Biochemist: The target is a SpoVK/Ycf46/Vps4 family AAA+-type ATPase from Actinoplanes lobatus: MSATLLRLPAIELLSPWAGEAERMIRDIFVKARQTSPSIVLIDDLDRLTAGDPDLVRRLLAQVDNEMTQLTYATAASVIVTARTGGLPPAVRHDPLFSDVVELGLPSSTEIRTVVQRRLAPYLDGEVTADELAAELRDRSIGEALRVCDDALTGALWDEPDHPVVRKQHLITALDRATHTRTTSPEEDELSV

The starting minibinder has 63 residues: MSDDEREAAIRRVVARVLDRFAEAIRPAESEEEARRYLLKASQENTLVLFDDDGFYGIRIRRR

A model of the two together, with the target as the first chain:
Amino acid sequence: MSATLLRLPAIELLSPWAGEAERMIRDIFVKARQTSPSIVLIDDLDRLTAGDPDLVRRLLAQVDNEMTQLTYATAASVIVTARTGGLPPAVRHDPLFSDVVELGLPSSTEIRTVVQRRLAPYLDGEVTADELAAELRDRSIGEALRVCDDALTGALWDEPDHPVVRKQHLITALDRATHTRTTSPEEDELSV
Amino acid sequence: MSDDEREAAIRRVVARVLDRFAEAIRPAESEEEARRYLLKASQENTLVLFDDDGFYGIRIRRR
Repeated sequence: MSATLLRLPAIELLSPWAGEAERMIRDIFVKARQTSPSIVLIDDLDRLTAGDPDLVRRLLAQVDNEMTQLTYATAASVIVTARTGGLPPAVRHDPLFSDVVELGLPSSTEIRTVVQRRLAPYLDGEVTADELAAELRDRSIGEALRVCDDALTGALWDEPDHPVVRKQHLITALDRATHTRTTSPEEDELSV
Repeated sequence: MSDDEREAAIRRVVARVLDRFAEAIRPAESEEEARRYLLKASQENTLVLFDDDGFYGIRIRRR
């Protein structure tokens, strides 16, 4: 199944011209009907809430009106993105939205995958990726990667030609990360 | 979260919506029935996605 993704950055809806934001929403739905099935992605909606929360509610009402007018020949869904906590409750709970998706902390399975990809060549069977992943629960993917890299660095220091990552290497790296986190919570994180 | 990682997470959410569309039309026995099911599924899969700094995992919660 494929669909056309139509992106509308919310910042483009900030206009001093009366009706311009509503027109932009109508126009993207004209295109969505032409390219059915479509997904309309309204990106970073929380950027609008700092100035005028009534604007966001009016724009969502316009979106709801467009969705209600879709007919049997067209299919479109709307995805809105925002930072956690960036939308007031009235907007966050708007009945337009059927689901709330949180880009939250990774699952235990996702952490285990990260550990396996990064450290498997350096595990010798005494410590498993599952055991190391358990020490990384409640951390972001970026933080988990940094801890794994620091642990590998410790293993390389101990045995440069044949590094083996052990639980103590991870514990030491976690202690370092905890100290660093209190001073710089947005560390240089690498993409997976 | 880097812009590339955020885009990948958004693309995974989009892919999950497309999977819901595919499931919705699976029982259709005609093209007209498939279009009707797809319209209904598209209207039922309007979502808000909250992006928290440093996260790449996705959890979907129903209202």

Where does it sit?

Structural biologist: Every structure and binding outcome here is computed, not measured. The binder's first strand, residues 46 to 52, pairs with two target segments, Val78 to Thr84 and Ser98 to Leu103. Its second strand follows target Val100 to Gly104. Its first helix covers target Ile39 and Leu41, and its second lies by Leu70 to Ser77.

Biochemist: With asparagine in place of Thr46, does it bind less or more avidly?

Structural biologist: Far more avidly, the prediction says. Threonine rests against target Val78, Leu96 and Phe97 and hydrogen-bonds to Ser98. Asparagine keeps the Ser98 bonds and adds others to the Val78 and Leu96 backbones, so its amide probably helps by bridging both segments. This becomes the best design so far.

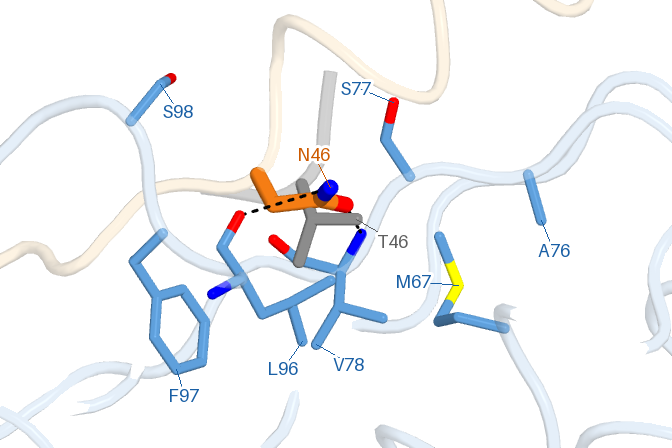
Asparagine (orange) in place of Thr46 (gray), with target residues including Val78, Leu96 and Ser98 in blue. Here and below, any dashes link polar atoms that lie close in one sampled model; the text follows the consensus of the predictions, so the two can differ.

Biochemist: Do glutamine in place of Glu5, valine in place of Ile25 and tyrosine in place of Leu38 make the association less stable?

Structural biologist: Yes, far less stable in the model. The first two lose only marginal contacts. In the second helix, Leu38 touches target Pro37 and Ala75, while tyrosine keeps just Ala75, and binder Asn46 loses its bond to Leu96. The ring may fit poorly, but the blame cannot be divided.

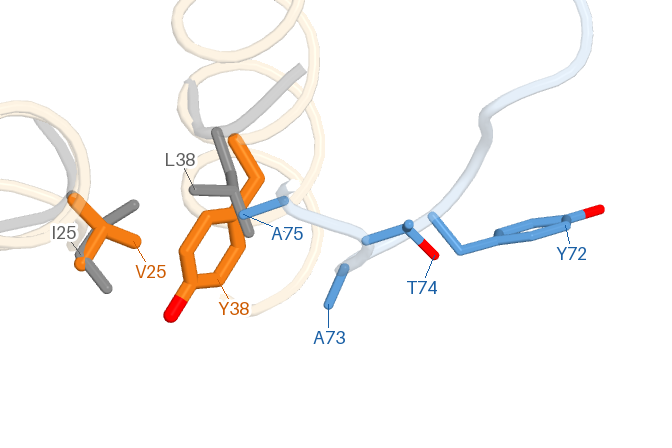
Tyrosine in place of Leu38 and valine in place of Ile25, with target Tyr72 to Ala75 and the old binder overlaid on the new pose.

Biochemist: Is it correct that tyrosine in place of Arg12, with arginine in place of Leu49, outperforms the best design so far?

Structural biologist: No, it is predicted to underperform badly, with no reliable placement. Arg12 had touched target Ile141, and Leu49 lay among Ile79, Thr81, Val101 and Leu103. Burying a charge in that largely nonpolar patch is a plausible cause.

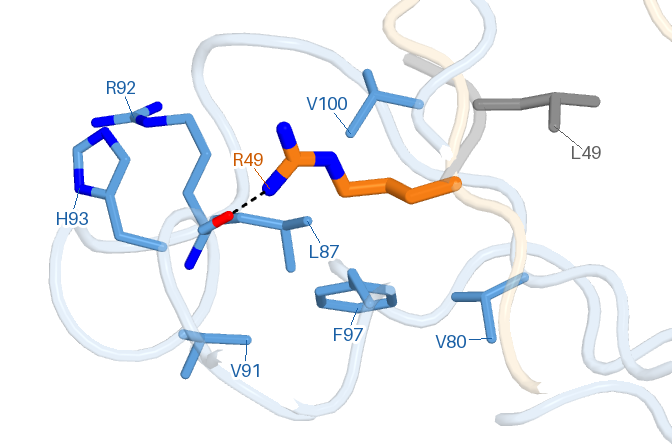
Arginine in place of Leu49, with target Val80, Arg92 and Phe97.

Biochemist: Predict how tyrosine in place of Leu18 and phenylalanine in place of Asn46 affect complex formation.

Structural biologist: It is predicted to be disfavoured. Tyrosine trades target Ile39 for Met1. Phenylalanine loses the amide's bridge and pairs with target Val78 and Val80, normally the partners of binder Leu47, suggesting that the strand slips out of register.

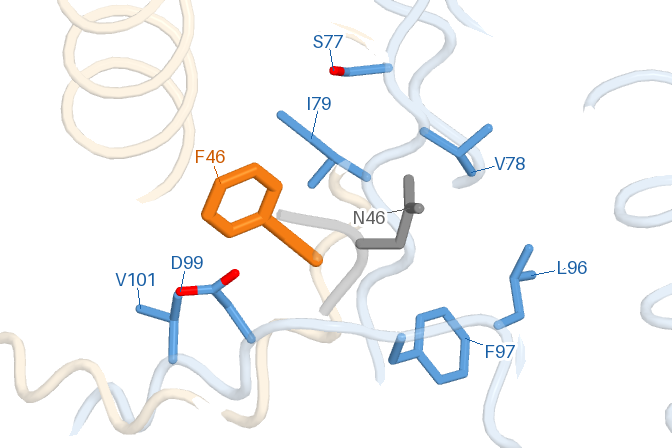
Phenylalanine in place of Asn46, with target Val78, Ile79 and Asp99.

Biochemist: Does tryptophan in place of Leu47 sacrifice binding strength?

Structural biologist: No, predicted strength is preserved. The backbone bonds to target Val78 and Val80 persist, while the side chain exchanges Ile79 for Val101. The first helix gains contacts and the second loses some, perhaps cancelling out. Leucine stays.

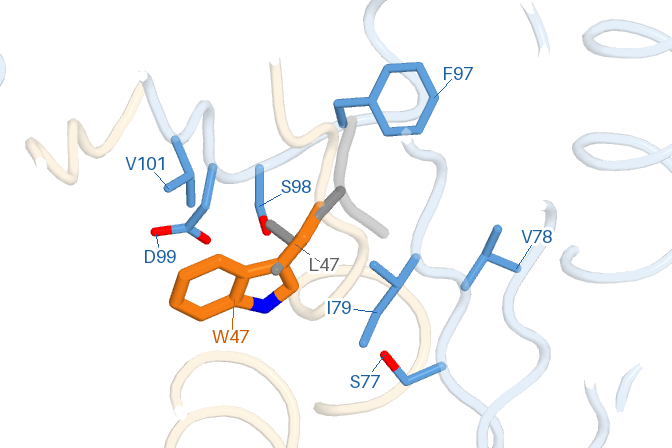
Tryptophan in place of Leu47, with target Ile79, Asp99 and Val101 and the old binder overlaid on the new pose.

Biochemist: True or false: tyrosine in place of Glu44 costs some binding.

Structural biologist: True, much predicted binding is lost, and the binder's position becomes uncertain. Glu44, ending the second helix, bonds to target Ser98 only through its backbone, so the contacts don't explain this.

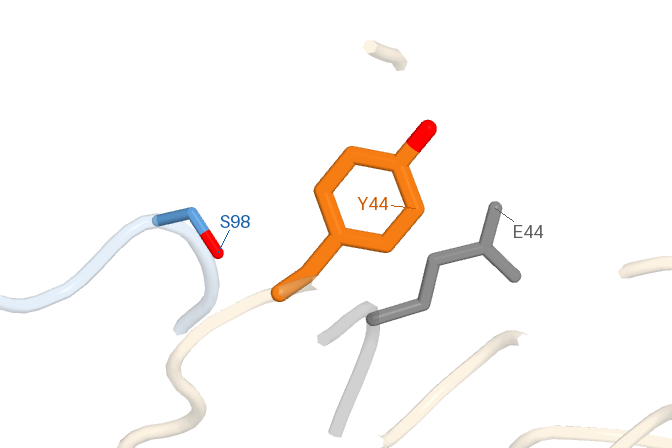
Tyrosine in place of Glu44, with target Ser98.

Biochemist: Is binding less or more avid with glutamate in place of Ile10, tryptophan in place of Leu18 and tyrosine in place of Leu38?

Structural biologist: Far less avid, by prediction, and no dependable arrangement emerges. Ile10 had covered target Leu41 and Thr81, Leu18 met Ala3 and Ile39, and Leu38 met Pro37 and Ala75. Added charge and bulk may together spoil this helical packing.

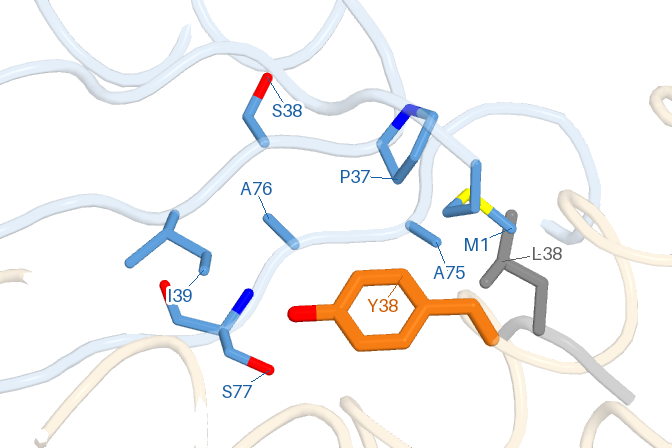
Tyrosine in place of Leu38, superimposed on the earlier pose, with target Pro37 and Ala75.

Biochemist: Do lysine in place of Glu44, histidine in place of Phe50 and leucine in place of Phe55 destabilise the association?

Structural biologist: No, computed stability is about the same. Lysine keeps the backbone bond to target Ser98, so an acid seems unnecessary there. Histidine preserves strand pairing and adds a hydrogen bond to target Glu102. Leucine reaches target Leu105, where Phe55 only grazed Leu103. None is kept.

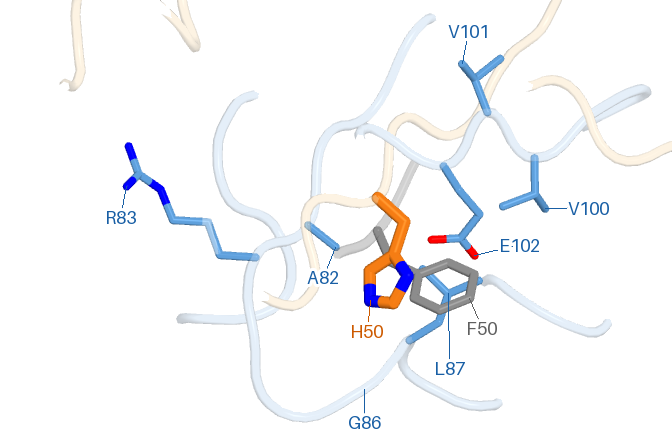
Histidine in place of Phe50, with target Ala82, Leu87 and Glu102.

Biochemist: Does glutamate in place of Leu47 outperform the best design so far?

Structural biologist: No, it underperforms severely in the prediction, which cannot place it convincingly. Leucine lies against target Ile79 and Asp99. A carboxylate would probably suit the former poorly and repel the latter, problems that tryptophan avoids.

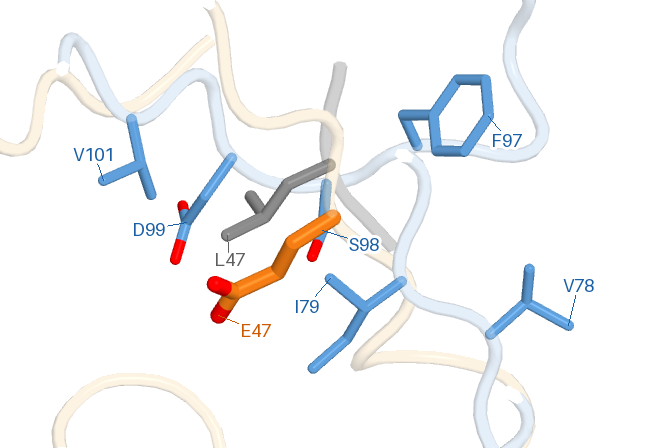
Glutamate in place of Leu47, with target Ile79 and Asp99.

Biochemist: What does isoleucine in place of Val48 do to complex formation?

Structural biologist: It is predicted to favour it. Both residues pair with target Asp99 and Val101 and touch Val80 and Phe97, but isoleucine meets Arg92 instead of Val91 and Val100. Its extra carbon may fill the space better while keeping the branching that suits strands. It is carried forward with Asn46.

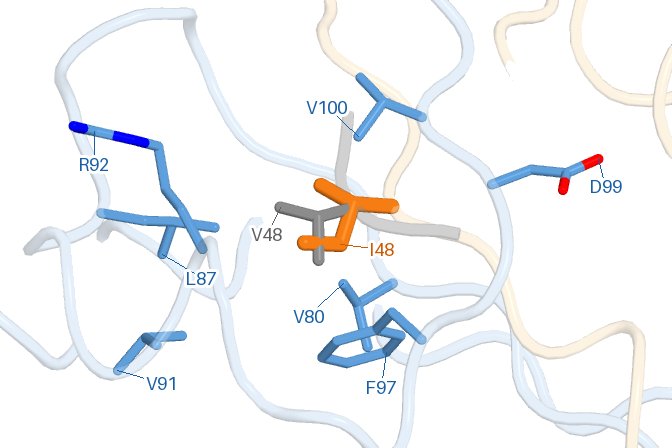
Isoleucine in place of Val48, with target Val80, Arg92 and Phe97.

Biochemist: Do alanine in place of Leu39, isoleucine in place of Leu49 and phenylalanine in place of Gly57 sacrifice strength?

Structural biologist: No, modelled strength improves. Alanine gives up target Leu70 and Thr71 but keeps Tyr72, and isoleucine adds Ile79. On the second strand, phenylalanine retains the backbone bond to target Gly104 and reaches Pro106, Glu110 and Ile141. The new packing probably outweighs the loss, though no mutation is isolated. All three stay.

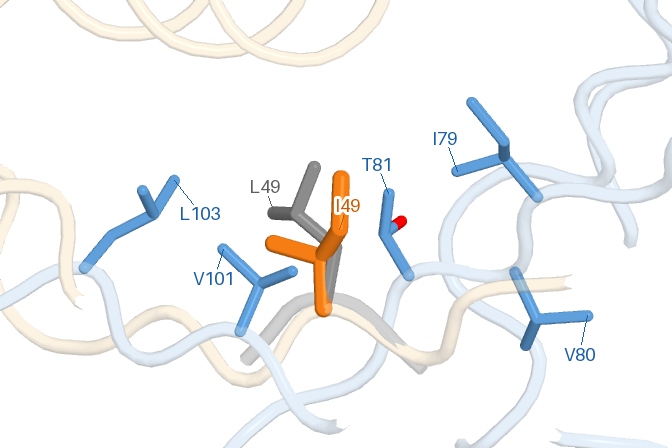
Isoleucine in place of Leu49, with target Ile79, Thr81, Val101 and Leu103.

Biochemist: True or false: glutamine in place of Asp51 costs binding.

Structural biologist: True, the predicted loss is large, leaving no trustworthy pose. Asp51 pairs with target Ala82, touches Leu103 and sits near the like-charged Asp44. Removing that repulsion ought to help, so the contacts offer no explanation.

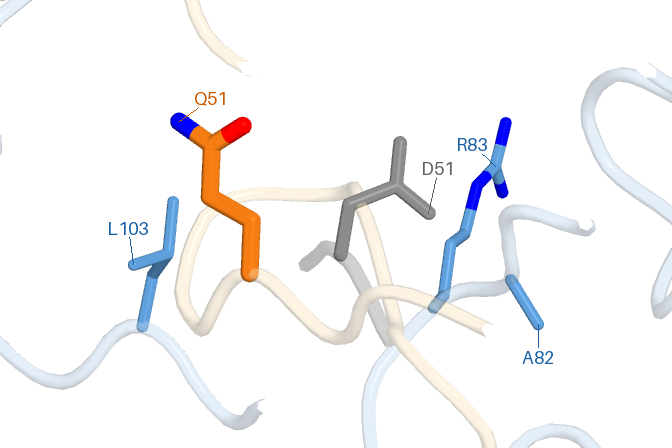
Glutamine in place of Asp51, with target Ala82, Arg83 and Leu103.

Biochemist: With methionine in place of Val14 and leucine in place of Gln43, is binding less or more avid?

Structural biologist: Far less avid in the model. Methionine presses on target Leu5 and Ile39, which valine only brushes. Leucine touches target Met67 but cannot make glutamine's hydrogen bond to its backbone, and binder Ser42 loses its bond to Ser77. Crowding or lost polar anchoring could be responsible.

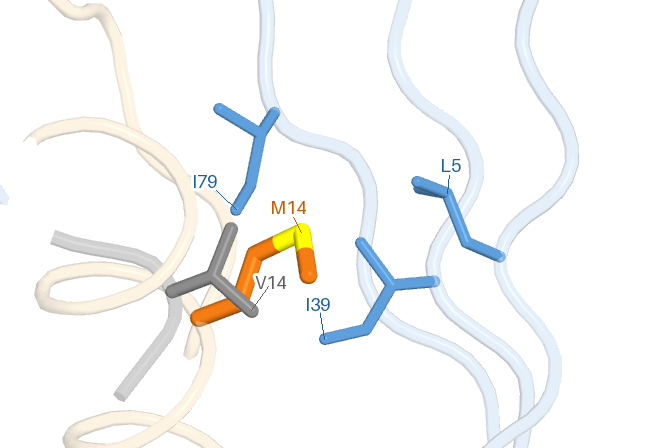
Methionine in place of Val14, with target Leu5, Ile39 and Ile79.

Biochemist: Do aspartate in place of Glu7, lysine in place of Leu47 and leucine in place of Ile48 make the association less stable?

Structural biologist: Yes, predicted stability falls sharply, and the binder has no clear placement. Glu7 had formed a salt bridge with target Arg7, Leu47 touched Ile79, Asp99 and Val101, and Ile48 touched Phe97 and Val100. Charge at 47 is again suspect, although all three may contribute.

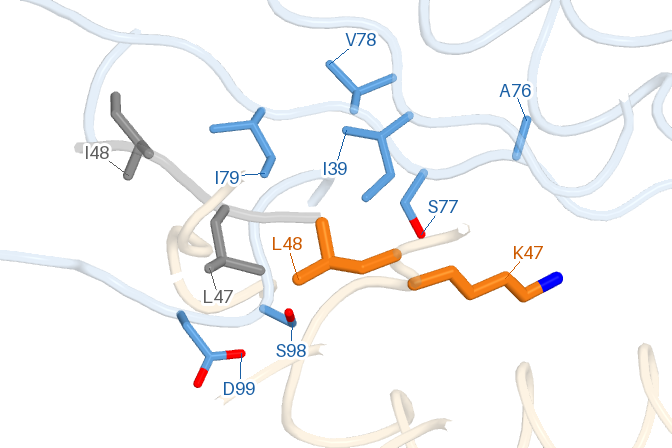
Lysine in place of Leu47 and leucine in place of Ile48, superimposed on the earlier pose, with target Val78, Ile79 and Asp99.

Biochemist: Is it fair to say that valine in place of Asn46, with histidine in place of Arg61, outperforms the best design so far?

Structural biologist: No, it is expected to underperform greatly. Like phenylalanine earlier, valine leaves target Ser98 and pairs with Val78 and Val80, again suggesting a slipped strand. Histidine also loses arginine's salt bridge to target Glu102.

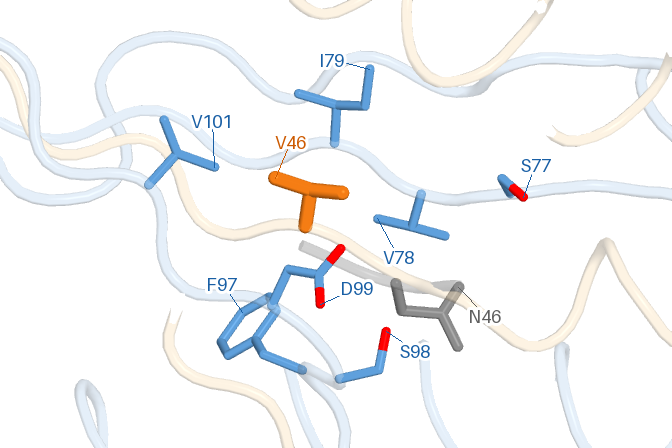
Valine in place of Asn46, with target Val78, Asp99 and Val101.

Biochemist: Predict complex formation with tryptophan in place of Phe21 and glycine in place of Phe55.

Structural biologist: It is predicted to be favoured. On the first helix, Phe21 touches only target Met1; tryptophan adds Ala3, Pro37, Ile39 and a hydrogen bond to Ser77. Glycine replaces a scarcely engaged ring and forms a backbone bond with target Gly104, perhaps because the loop bends more freely. The first helix also gains bonds to the target's tail. Either mutation could be responsible, and both are kept.

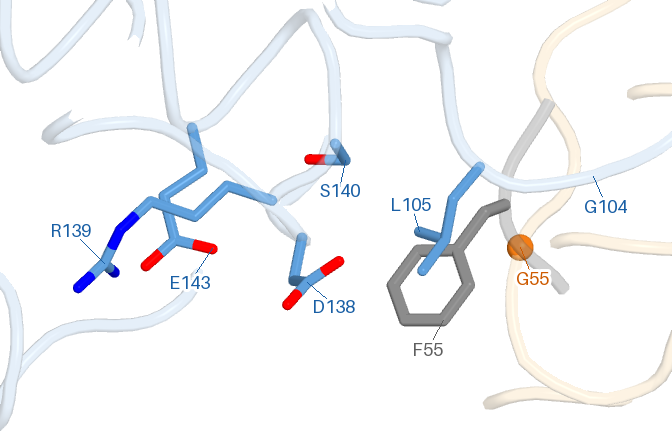
Glycine in place of Phe55, with target Gly104 and Leu105.

Biochemist: Do phenylalanine in place of Asp51 and valine in place of Tyr56 sacrifice strength?

Structural biologist: No, computed strength holds about level. Phenylalanine keeps the strand pairing and lies against target Thr81, Ala82, Arg83 and Leu103. Valine loses tyrosine's contact with Leu103, and binder Arg6 loses its salt bridge to target Asp43. Gains and losses may balance, and neither mutation is kept.

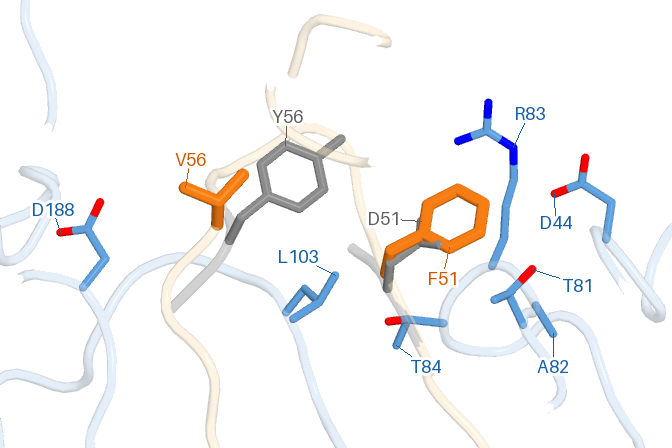
Phenylalanine in place of Asp51 and valine in place of Tyr56, with target Thr81, Arg83 and Leu103.

Biochemist: True or false: isoleucine in place of Phe50 costs binding.

Structural biologist: False; predicted binding is retained. Isoleucine drops target Ala82 and Val100 but keeps Thr84, Arg92 and the backbone bonds to Val101 and Leu103. As with histidine, pairing seems to matter more than the side chain. Phenylalanine stays.

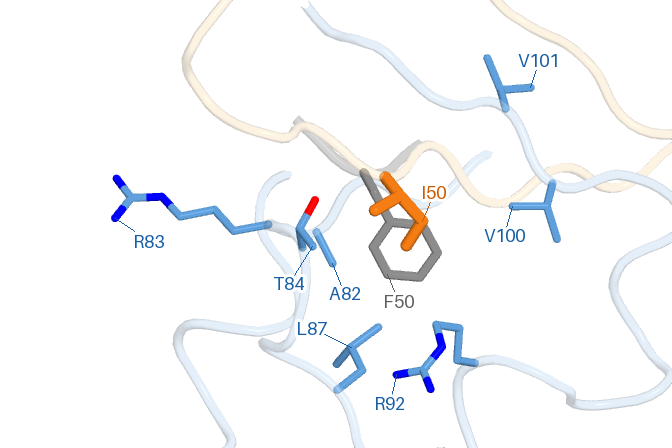
Isoleucine in place of Phe50, with target Thr84, Arg92 and Val101.

Biochemist: Which design is best overall?

Structural biologist: The one carrying Trp21, Ala39, Asn46, Ile48, Ile49, Gly55 and Phe57. It has a confidently modelled interface and is predicted to bind far better than the start: MSDDEREAAIRRVVARVLDRWAEAIRPAESEEEARRYLAKASQENNLIIFDDDGGYFIRIRRR

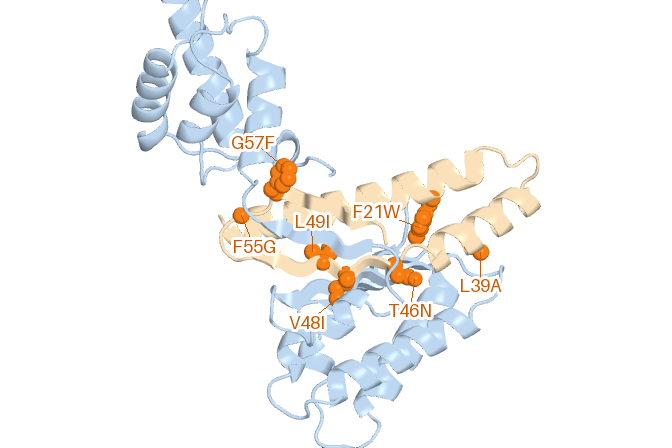
The whole final complex, with the target pale blue, the binder pale orange and side chains that differ from the start as orange spheres.

Biochemist: What does this target want from a binder?

Structural biologist: The predictions favour a strand paired along both edges, with asparagine at binder position 46 bridging the target's backbones, an uncharged hydrophobic residue at 47 and isoleucine at 48. Position 50 is more permissive. In combination, they favour Ile49 and Phe57 with Ala39, and Trp21 with Gly55, extending the packing and hydrogen bonding around that strand.

They disfavour glutamate at 47, tyrosine at 44 and glutamine at 51. Less certainly, because the mutations come in groups, they argue against hydrophobic residues at 46, charges at 10 or 49, tyrosine at 38, and giving up the polar contacts of Gln43 and Arg61.